The site on this YceI-like lipid/polyisoprenoid-binding domain protein from Betaproteobacteria poses a mixed chemical problem. Much of it is built from loops, where aromatic and aliphatic side chains lie among charged groups and polar backbone. A binder has to cover the greasy surface while paying for any water it strips from the polar atoms.

Target sequence: MRPGHASGCVRQTGRWPGVVLALLLPGALPAVAAPERFTVDPTHTFPQFEVSHLGFSLQRGRFNQTRGSVLLDREARRGEVAITIDAASVDTGLEALEKVLRGDDFFQVERYPTLTFRSRQLYFRDDLPVGLEGDLTLRGVTRPVSLIITQFRCGTQPLTRQTVCGANVRGSLRRSDFGMNAFLPFVGDEVALEIQIEATRDPAP

The starting design is a 69-residue minibinder that meets the site with three helices and adjoining loops: MLNASPGERERLRRMMRRASTDFLERNMRKPGADPDDLEETVFAFLGPGTEFDDVLLDVIESVARKYRR

Backbone model:
């Protein structure tokens, strides 16, 4: 005489065993470092360019109207950068030159009102951003550009208590790669890029 | 440019003549273009006081004469 239903009295624990489910609960998961979103500060962000003029000097210009966003996760060593530049905002300090630069031989701003940059890869040394690669669209032509971050710093702005990140960025391109061939070789093909950028952390949703 | 041989300098002067002619003629095709503005237009980014001044002034005069009607 033996208990014929000892094993039969044990109903299946279901498809969700309590012990296994308890081991999967979020309370045992590591802290998740979420990416932080930043909005570019257009009042402290000015992409600059330098180009040889007849071999006499390096002429400089900048764009006065730049916007964008940055998504940054320094612990995961990942980020995304999206920049839009108003091409008509080109500033050399001489209006007659700016008019030429907005024209068909240079930026052609009536047809191509913006320059855009979209990052493909950020590079880190430890948790520090040190460079990025991405796609620049200029005059409707898209080409890869490599950029070096020469300085990167975040801090709390003491008056607003907002987190601000700033960077200095360098690179180069060939304007002929974008179909900007006017006055070669007298206006140089090599364009040096000098960019300062500041961005403010977005409020938590 | 100042280190160019005499032959290279002459080639650069021909290139400048062609480039400035094409540029100023494109400028004159725009609505409201004024041939009296050509000197300001070209010198805004090339600047006076170079070895090309005579070339540029010749081109300005030639294009202005063509479009002053």
């Amino acid at each position: 005489m033996r208990p014929g239903h000892a094993s039969g009295c044990v109903r299946q624990t279901g498809r969700w065993p309590g012990v296994v489910l308890a081991l999967l609960l979020p309370g045992a998961l590591p802290a998740v470092a979420a990416p932080e979103r930043f909005t570019v500060d257009p009042t402290h962000t000015f992409p600059q360019f330098e180009v040889s003029h007849l071999g006499f000097s390096l002429q400089r210009g900048r764009f006065n109207q730049t916007r964008g966003s940055v998504l940054l996760d320094r612990e995961a060593r990942r980020g995304e950068v999206a920049i839009t530049i108003d091409a008509a905002s080109v500033d050399t300090g001489l209006e007659a030159l700016e008019k030429v630069l907005r024209g068909d031989d240079f930026f052609q701003v009536e047809r191509y009102p913006t320059l855009t940059f979209r990052s493909r890869q950020l590079y880190f040394r430890d948790d520090l951003p040190v460079g990025l690669e991405g796609d620049l669209t200029l005059r409707g032509v898209t080409r890869p550009v490599s950029l070096i971050i020469t300085q990167f710093r975040c801090g709390t702005q003491p008056l607003t208590r907002q987190t601000v990140c700033g960077a200095n960025v360098r690179g180069s391109l060939r304007r002929s790669d974008f179909g900007m061939n006017a006055f070669l070789p007298f206006v140089g093909d090599e364009v040096a890029l000098e960019i300062q950028i500041e961005a403010t952390r977005d409020p938590a949703p | 440019m100042l280190n160019a041989s005499p032959g290279e300098r002459e080639r650069l002067r021909r290139m400048m003549r062609r480039a400035s002619t094409d540029f100023l003629e494109r400028n004159m095709r725009k609505p409201g273009a004024d041939p009296d503005d050509l000197e300001e237009t070209v010198f805004a980014f090339l600047g006076p006081g170079t070895e090309f001044d005579d070339v540029l002034l010749d081109v300005i005069e030639s294009v202005a004469r063509k479009y002053r009607r």

Every structure and binding outcome described here is computed, and none is measured. Each candidate is made from the best design so far, called the reference, and compared with it. The starting design is the first reference.

The first candidate is M15F/G47L. Binder M15, in helix 1, rests against target F186, while G47, in a binder loop, only grazes target H53. Predicted binding is reduced. The model cannot place this variant on the target with confidence, so there are no new contacts to interpret. A rigid ring may fit poorly at position 15, or the loop may need the flexibility of glycine, but the two edits cannot be separated.

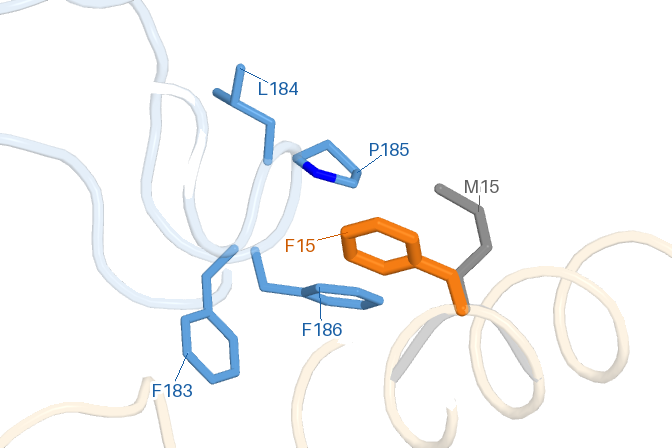
M15F, laid onto the earlier design's pose near target F183, L184, P185 and F186, with the old side chain gray, the new one orange and target residues blue. Throughout, dashed lines are the polar contacts of just the one model drawn; the discussion ignores those that don't recur across predictions.

F23N is written F23->N here, as are edits throughout, and alters a helix 1 ring that lies against target V100, D105 and F183. The predicted effect is negative, and no reliable bound arrangement emerges. Asparagine is smaller and polar, so it probably cannot replace the hydrophobic cover that phenylalanine gives this patch.

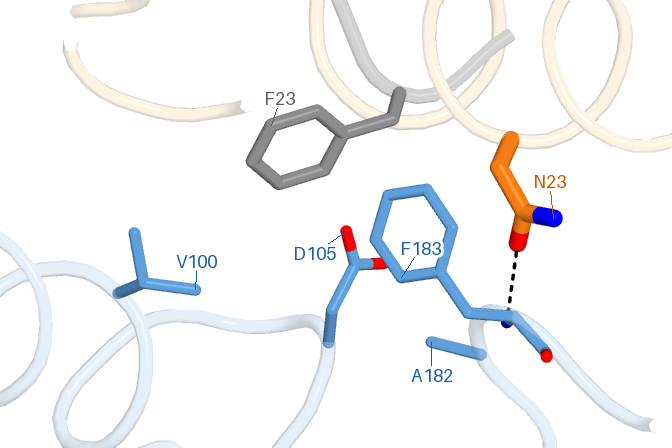
The edit F23->N beside target V100, D105, A182 and F183.

M1->V/M16->I exchanges two methionines for beta-branched residues. M1, at the binder's N-terminus, touches target P185 and F186, and M16, in helix 1, touches target F183 and F186. By the model, this candidate is less likely to bind. Its placement is uncertain. A long, flexible methionine may settle between aromatic rings more easily than isoleucine does, although either edit could be responsible.

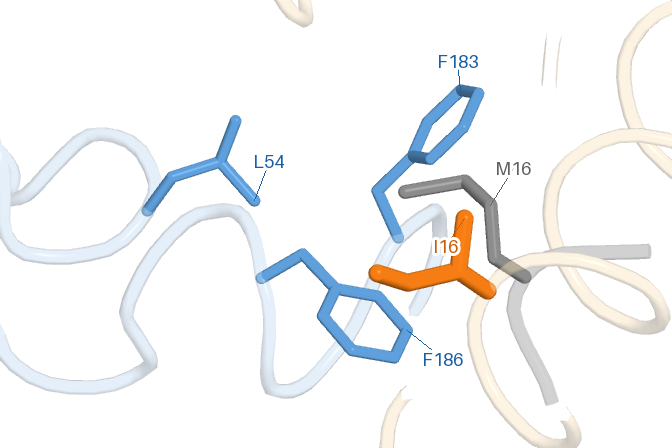
M16->I shown with target L54, F183 and F186.

In F23->N/T41->Y, the helix 1 ring that meets target V100, D105 and F183 is replaced together with a helix 2 threonine that just brushes target V100. Predicted affinity falls, again without a trustworthy pose. Tyrosine at position 41 does not rescue the asparagine variant, and its own effect remains unknown.

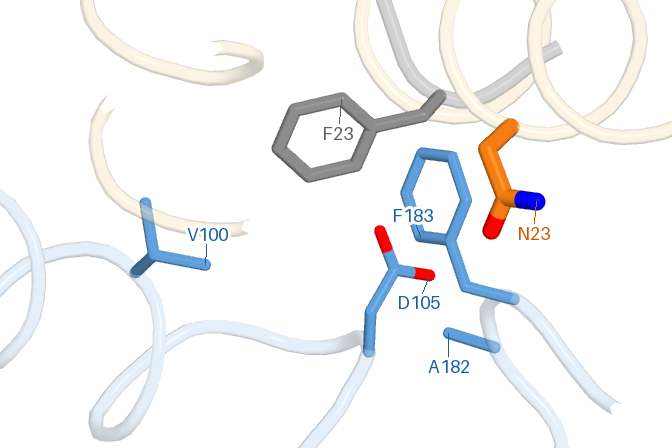
F23->N from the paired edit, with target V100, D105, A182 and F183.

T50->S removes a methyl group from a binder loop residue that leans on target F56. Predicted binding is essentially unchanged, and the reference keeps threonine. Serine makes only glancing contact with target L54 and F56, which suggests that the methyl group contributes little in this design.

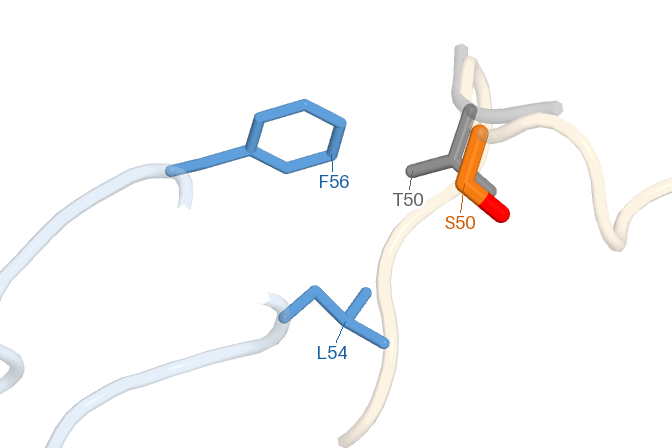
T50->S next to target L54 and F56.

Binder R26, in helix 1, forms a salt bridge with target D105, and the next candidate is R26->Y. The edit is predicted to diminish binding. The model gives no dependable complex, but tyrosine lacks the positive charge that complements aspartate, so loss of the ion pair is a plausible cause.

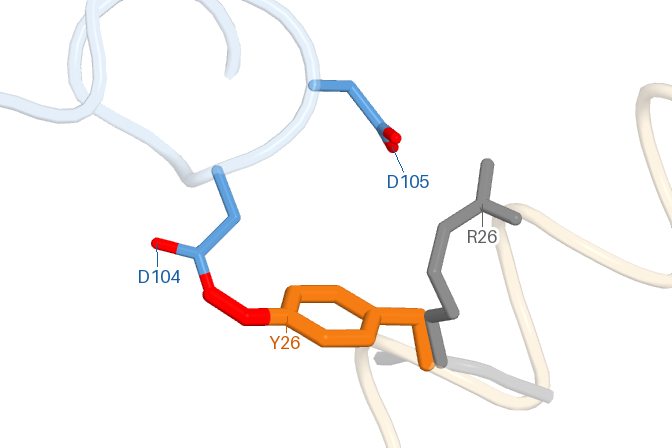
R26->Y with target D104 and D105.

A19->Q lengthens a small helix 1 side chain that touches target F183. Predicted affinity rises sharply. Glutamine keeps that contact and adds hydrogen bonds to the backbone of target F183 and L184. Elsewhere, binder T50 gains contact with target L54, while binder L46 loses its backbone hydrogen bond to target H53. The likely explanation is that the amide reaches main-chain groups that alanine cannot satisfy, fastening helix 1 to the target loop. This candidate becomes the reference.

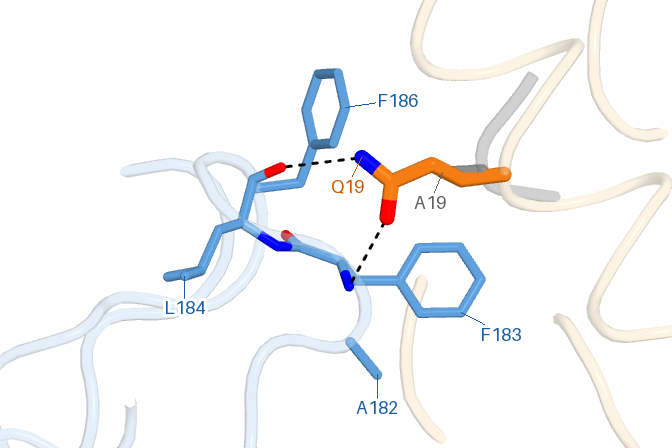
A19->Q alongside target A182, F183, L184 and F186.

F52->V changes a helix 3 residue whose ring contacts both target L54 and F186. Predicted binding is greatly reduced. Valine has no persistent contact with the target. Binder F45 also loses touch with target F106, although the backbone bond from binder L46 to target H53 returns. Hydrophobic character alone seems insufficient at position 52, where the side chain apparently needs the reach of a ring.

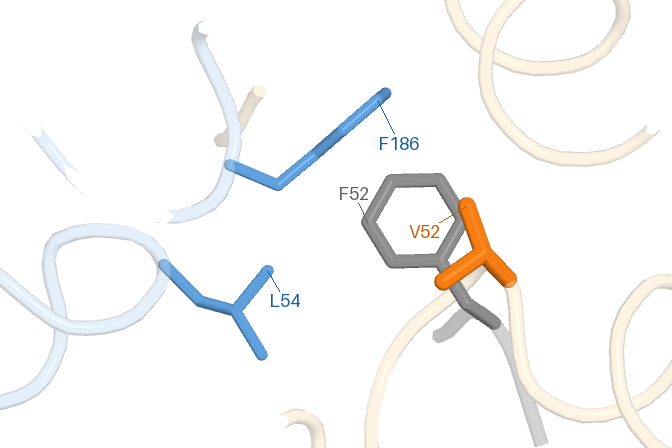
F52->V in relation to target L54 and F186.

M16->F puts an aromatic residue in helix 1 where methionine lies against target F183 and F186. The predicted effect is negative. The new ring retains only target F186. Meanwhile, binder F45 picks up target V187, and binder E40 loses contact with target A96. Methionine probably bends to meet both target rings in a way that the stiffer phenylalanine cannot, a reading also compatible with the earlier candidate containing isoleucine here.

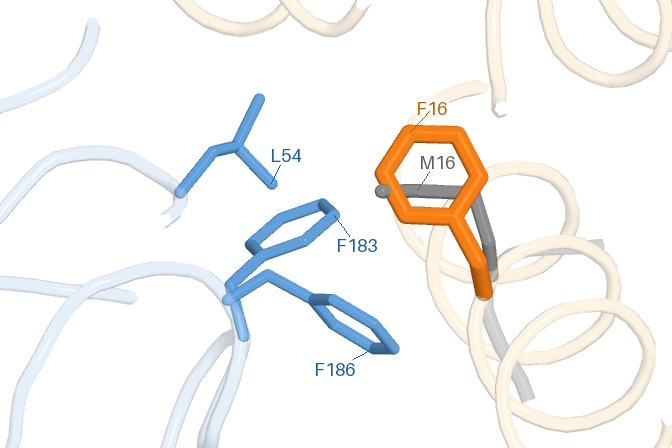
M16->F among target L54, F183 and F186.

R26->V places a short, branched side chain at the helix 1 position that pairs with target D105. The model finds this candidate much less likely to bind. The salt bridge is gone, and valine merely skims target D104. Both an aromatic and an aliphatic replacement have now lost ground, pointing to a need for arginine's charge and length.

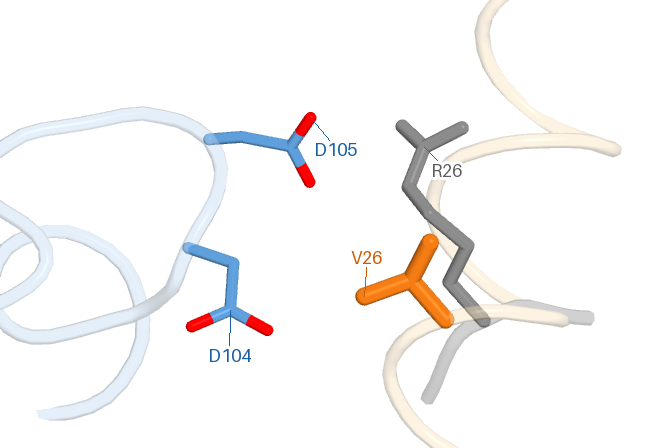
R26->V near target D104 and D105.

Binder N27, in helix 1, has no lasting contact with the target, and N27->W gives it a large aromatic side chain. The edit is predicted to boost binding. Tryptophan lies against K99 and V100 on a target helix, and binder L46 regains its backbone hydrogen bond to target H53. The indole probably extends the interface by covering valine and the aliphatic stem of lysine. W27 is carried forward with Q19 in the new reference.

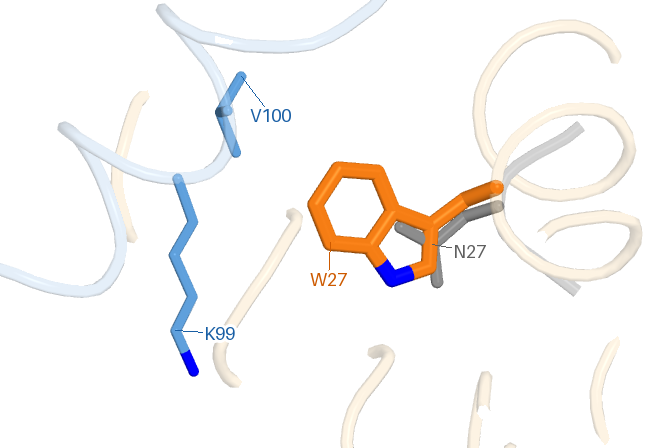
N27->W beside target K99 and V100.

F23->Y adds a hydroxyl to the helix 1 ring that sits against target V100, D105 and F183. Predicted affinity falls steeply. Tyrosine still meets target D105 and F183 but leaves V100, and binder W27 loses both target K99 and V100. The hydroxyl may be hard to accommodate in this largely nonpolar space, shifting the ring and disturbing the tryptophan one helical turn away.

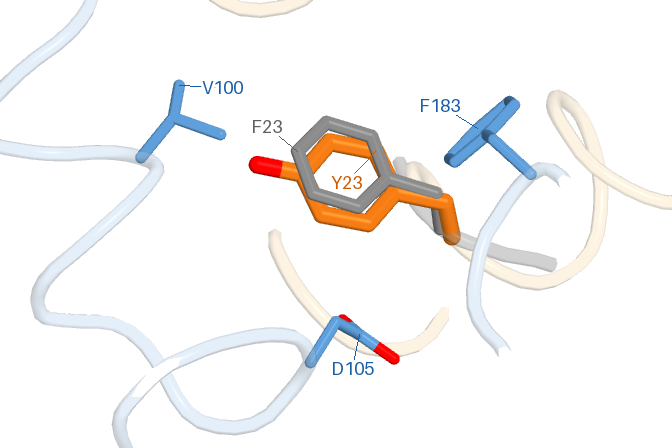
F23->Y with target V100, D105 and F183.

In helix 2, E40->Y replaces a glutamate that touches target A96. Predicted binding is reduced. Tyrosine touches the same alanine, so the contacts do not explain the difference.

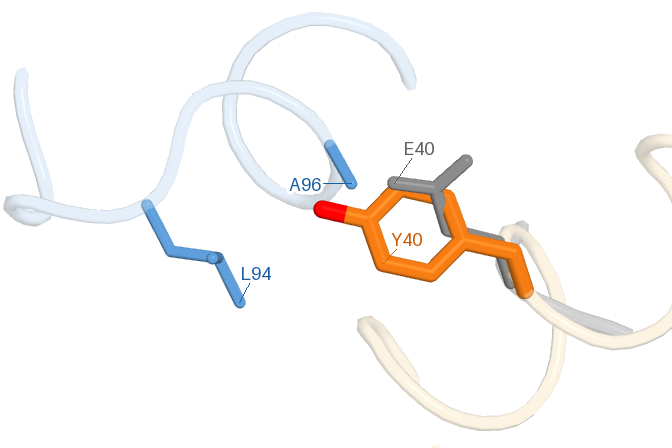
E40->Y near target L94 and A96.

M15->E/F45->L edits two helices at once. Binder M15, in helix 1, contacts target F186. Binder F45, in helix 2, sits among target L97, V100, F106 and F183 and makes a backbone hydrogen bond to target H53. Predicted binding is improved. Glutamate still contacts target F186, while leucine keeps all of the ring's partners and also reaches target V187. Leucine may fit this hydrophobic pocket more comfortably, and glutamate may offer its methylene groups to the target while its charge stays solvated. Neither edit is tested alone, so the credit belongs to the pair, and both enter the reference.

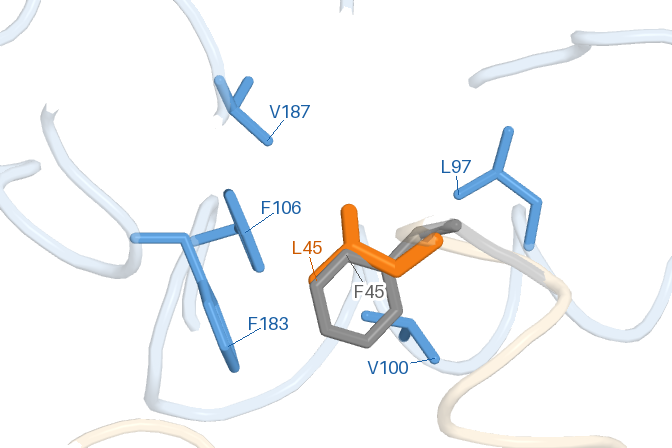
F45->L surrounded by target L97, V100, F106, F183 and V187.

T41->S trims a helix 2 residue that has only marginal contact with target V100. The candidate is less likely to bind, according to the model. Serine makes the same faint contact, leaving no clear cause at the interface. The methyl group might instead support the binder's own packing.

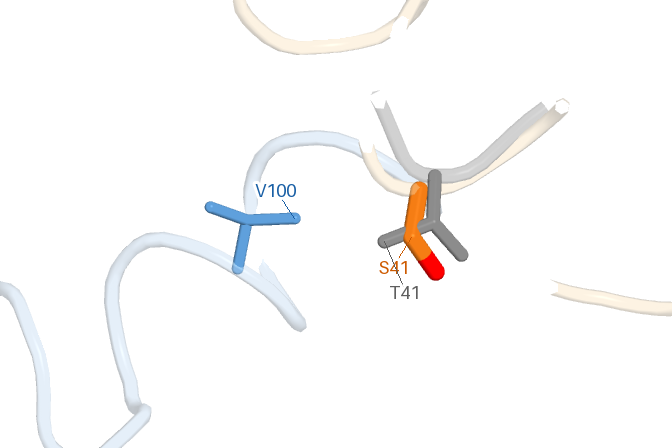
T41->S next to target V100.

L45->E introduces a carboxylate where the helix 2 leucine is enclosed by target L97, V100, F106, F183 and V187. The predicted effect is strongly negative. Glutamate stays in contact with target F106, F183 and V187 but loses L97, V100 and the backbone bond to H53. Binder S20 also parts from target F183. Burying a charge among hydrocarbon side chains probably carries a heavy desolvation cost.

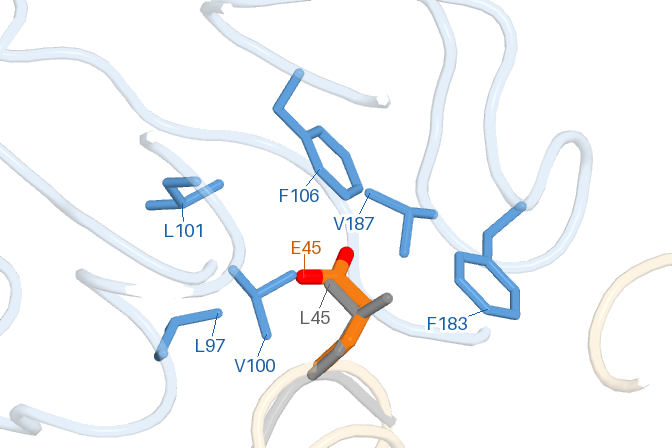
L45->E amid target L97, V100, L101, F106, F183 and V187.

L45->W puts the largest aromatic side chain in the same pocket, in place of a leucine touching target L97, V100, F106, F183 and V187. This edit is predicted to diminish binding severely. Tryptophan preserves the backbone bond to target H53 and most of the pocket contacts, exchanging target V100 for L101. That exchange alone does not obviously account for so large a loss. Since both phenylalanine and leucine are accommodated, the indole may simply be too bulky.

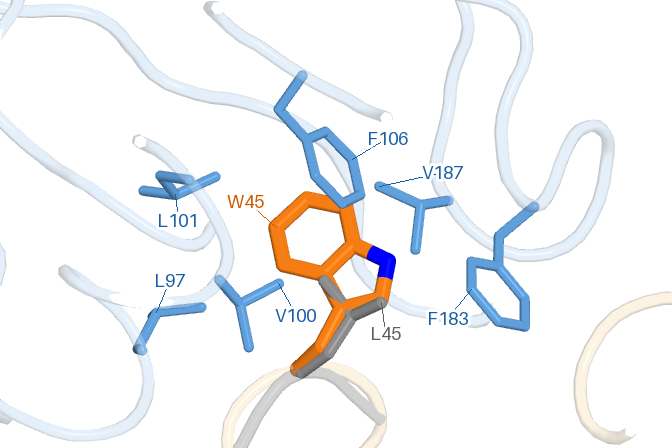
L45->W shown with target L97, V100, L101, F106, F183 and V187.

F23->V substitutes a smaller hydrophobic residue for the helix 1 ring that spans target V100, D105 and F183. Predicted affinity falls by a wide margin. Valine holds target D105 and F183 but does not reach V100, and nearby contacts rearrange. Binder W27, A44 and L45 lose target K99, A96 and V100, respectively. Binder T41 gains target A96 and V100, and binder G47 forms a backbone hydrogen bond to target H53. Taken with the asparagine and tyrosine variants, this suggests that position 23 needs both the size and the nonpolar tip of phenylalanine.

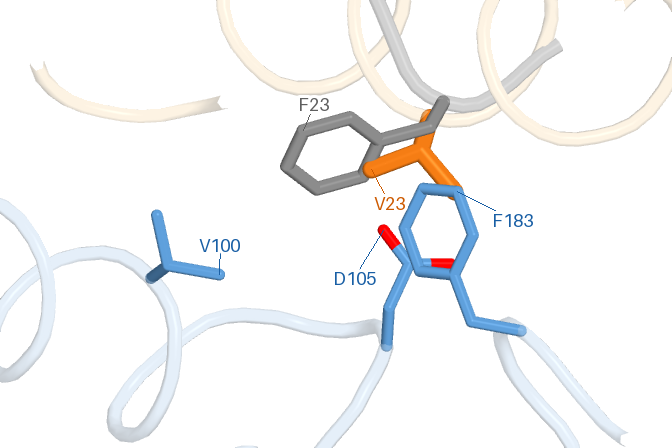
F23->V beside target V100, D105 and F183.

The best design overall carries M15->E/A19->Q/N27->W/F45->L. Its predicted binding is greatly improved over the start, and its interface is modelled with confidence.

Final sequence: MLNASPGERERLRREMRRQSTDFLERWMRKPGADPDDLEETVFALLGPGTEFDDVLLDVIESVARKYRR

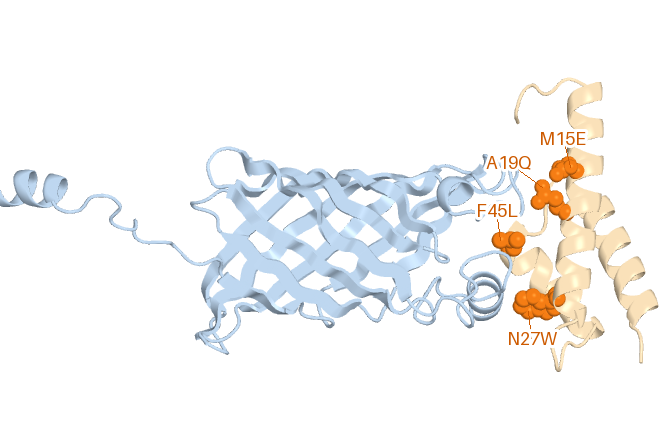
The whole final complex, with the target pale blue, the binder pale orange and the side chains that differ from the start as orange spheres.

The predictions favor a binder that covers this target's hydrophobic surface with closely sized side chains and meets specific polar groups around it. At the center, they favor binder F23 against target V100 and F183, and a moderately sized nonpolar residue at binder position 45 in the pocket lined by target L97, V100, F106, F183 and V187. Leucine serves there in the best design, though its advantage is seen only together with binder E15. Flexible binder M16 spans target F183 and F186, aromatic binder F52 bridges target L54 and F186, and binder W27 extends the cover to target K99 and V100.

The favored polar partners are a glutamine at binder position 19 for the backbone of target F183 and L184, and an arginine at binder position 26 for target D105. Backbone hydrogen bonds also link binder L45 and L46 to target H53. Binder E40 and T41 are preferred to the replacements tried, for unclear reasons, whereas position 50 accepts either threonine or serine. On the binder, the predictions argue against a negative charge or an indole at 45, a smaller or more polar residue at 23, a short side chain at 52, a rigid ring at 16 and loss of the positive charge at 26.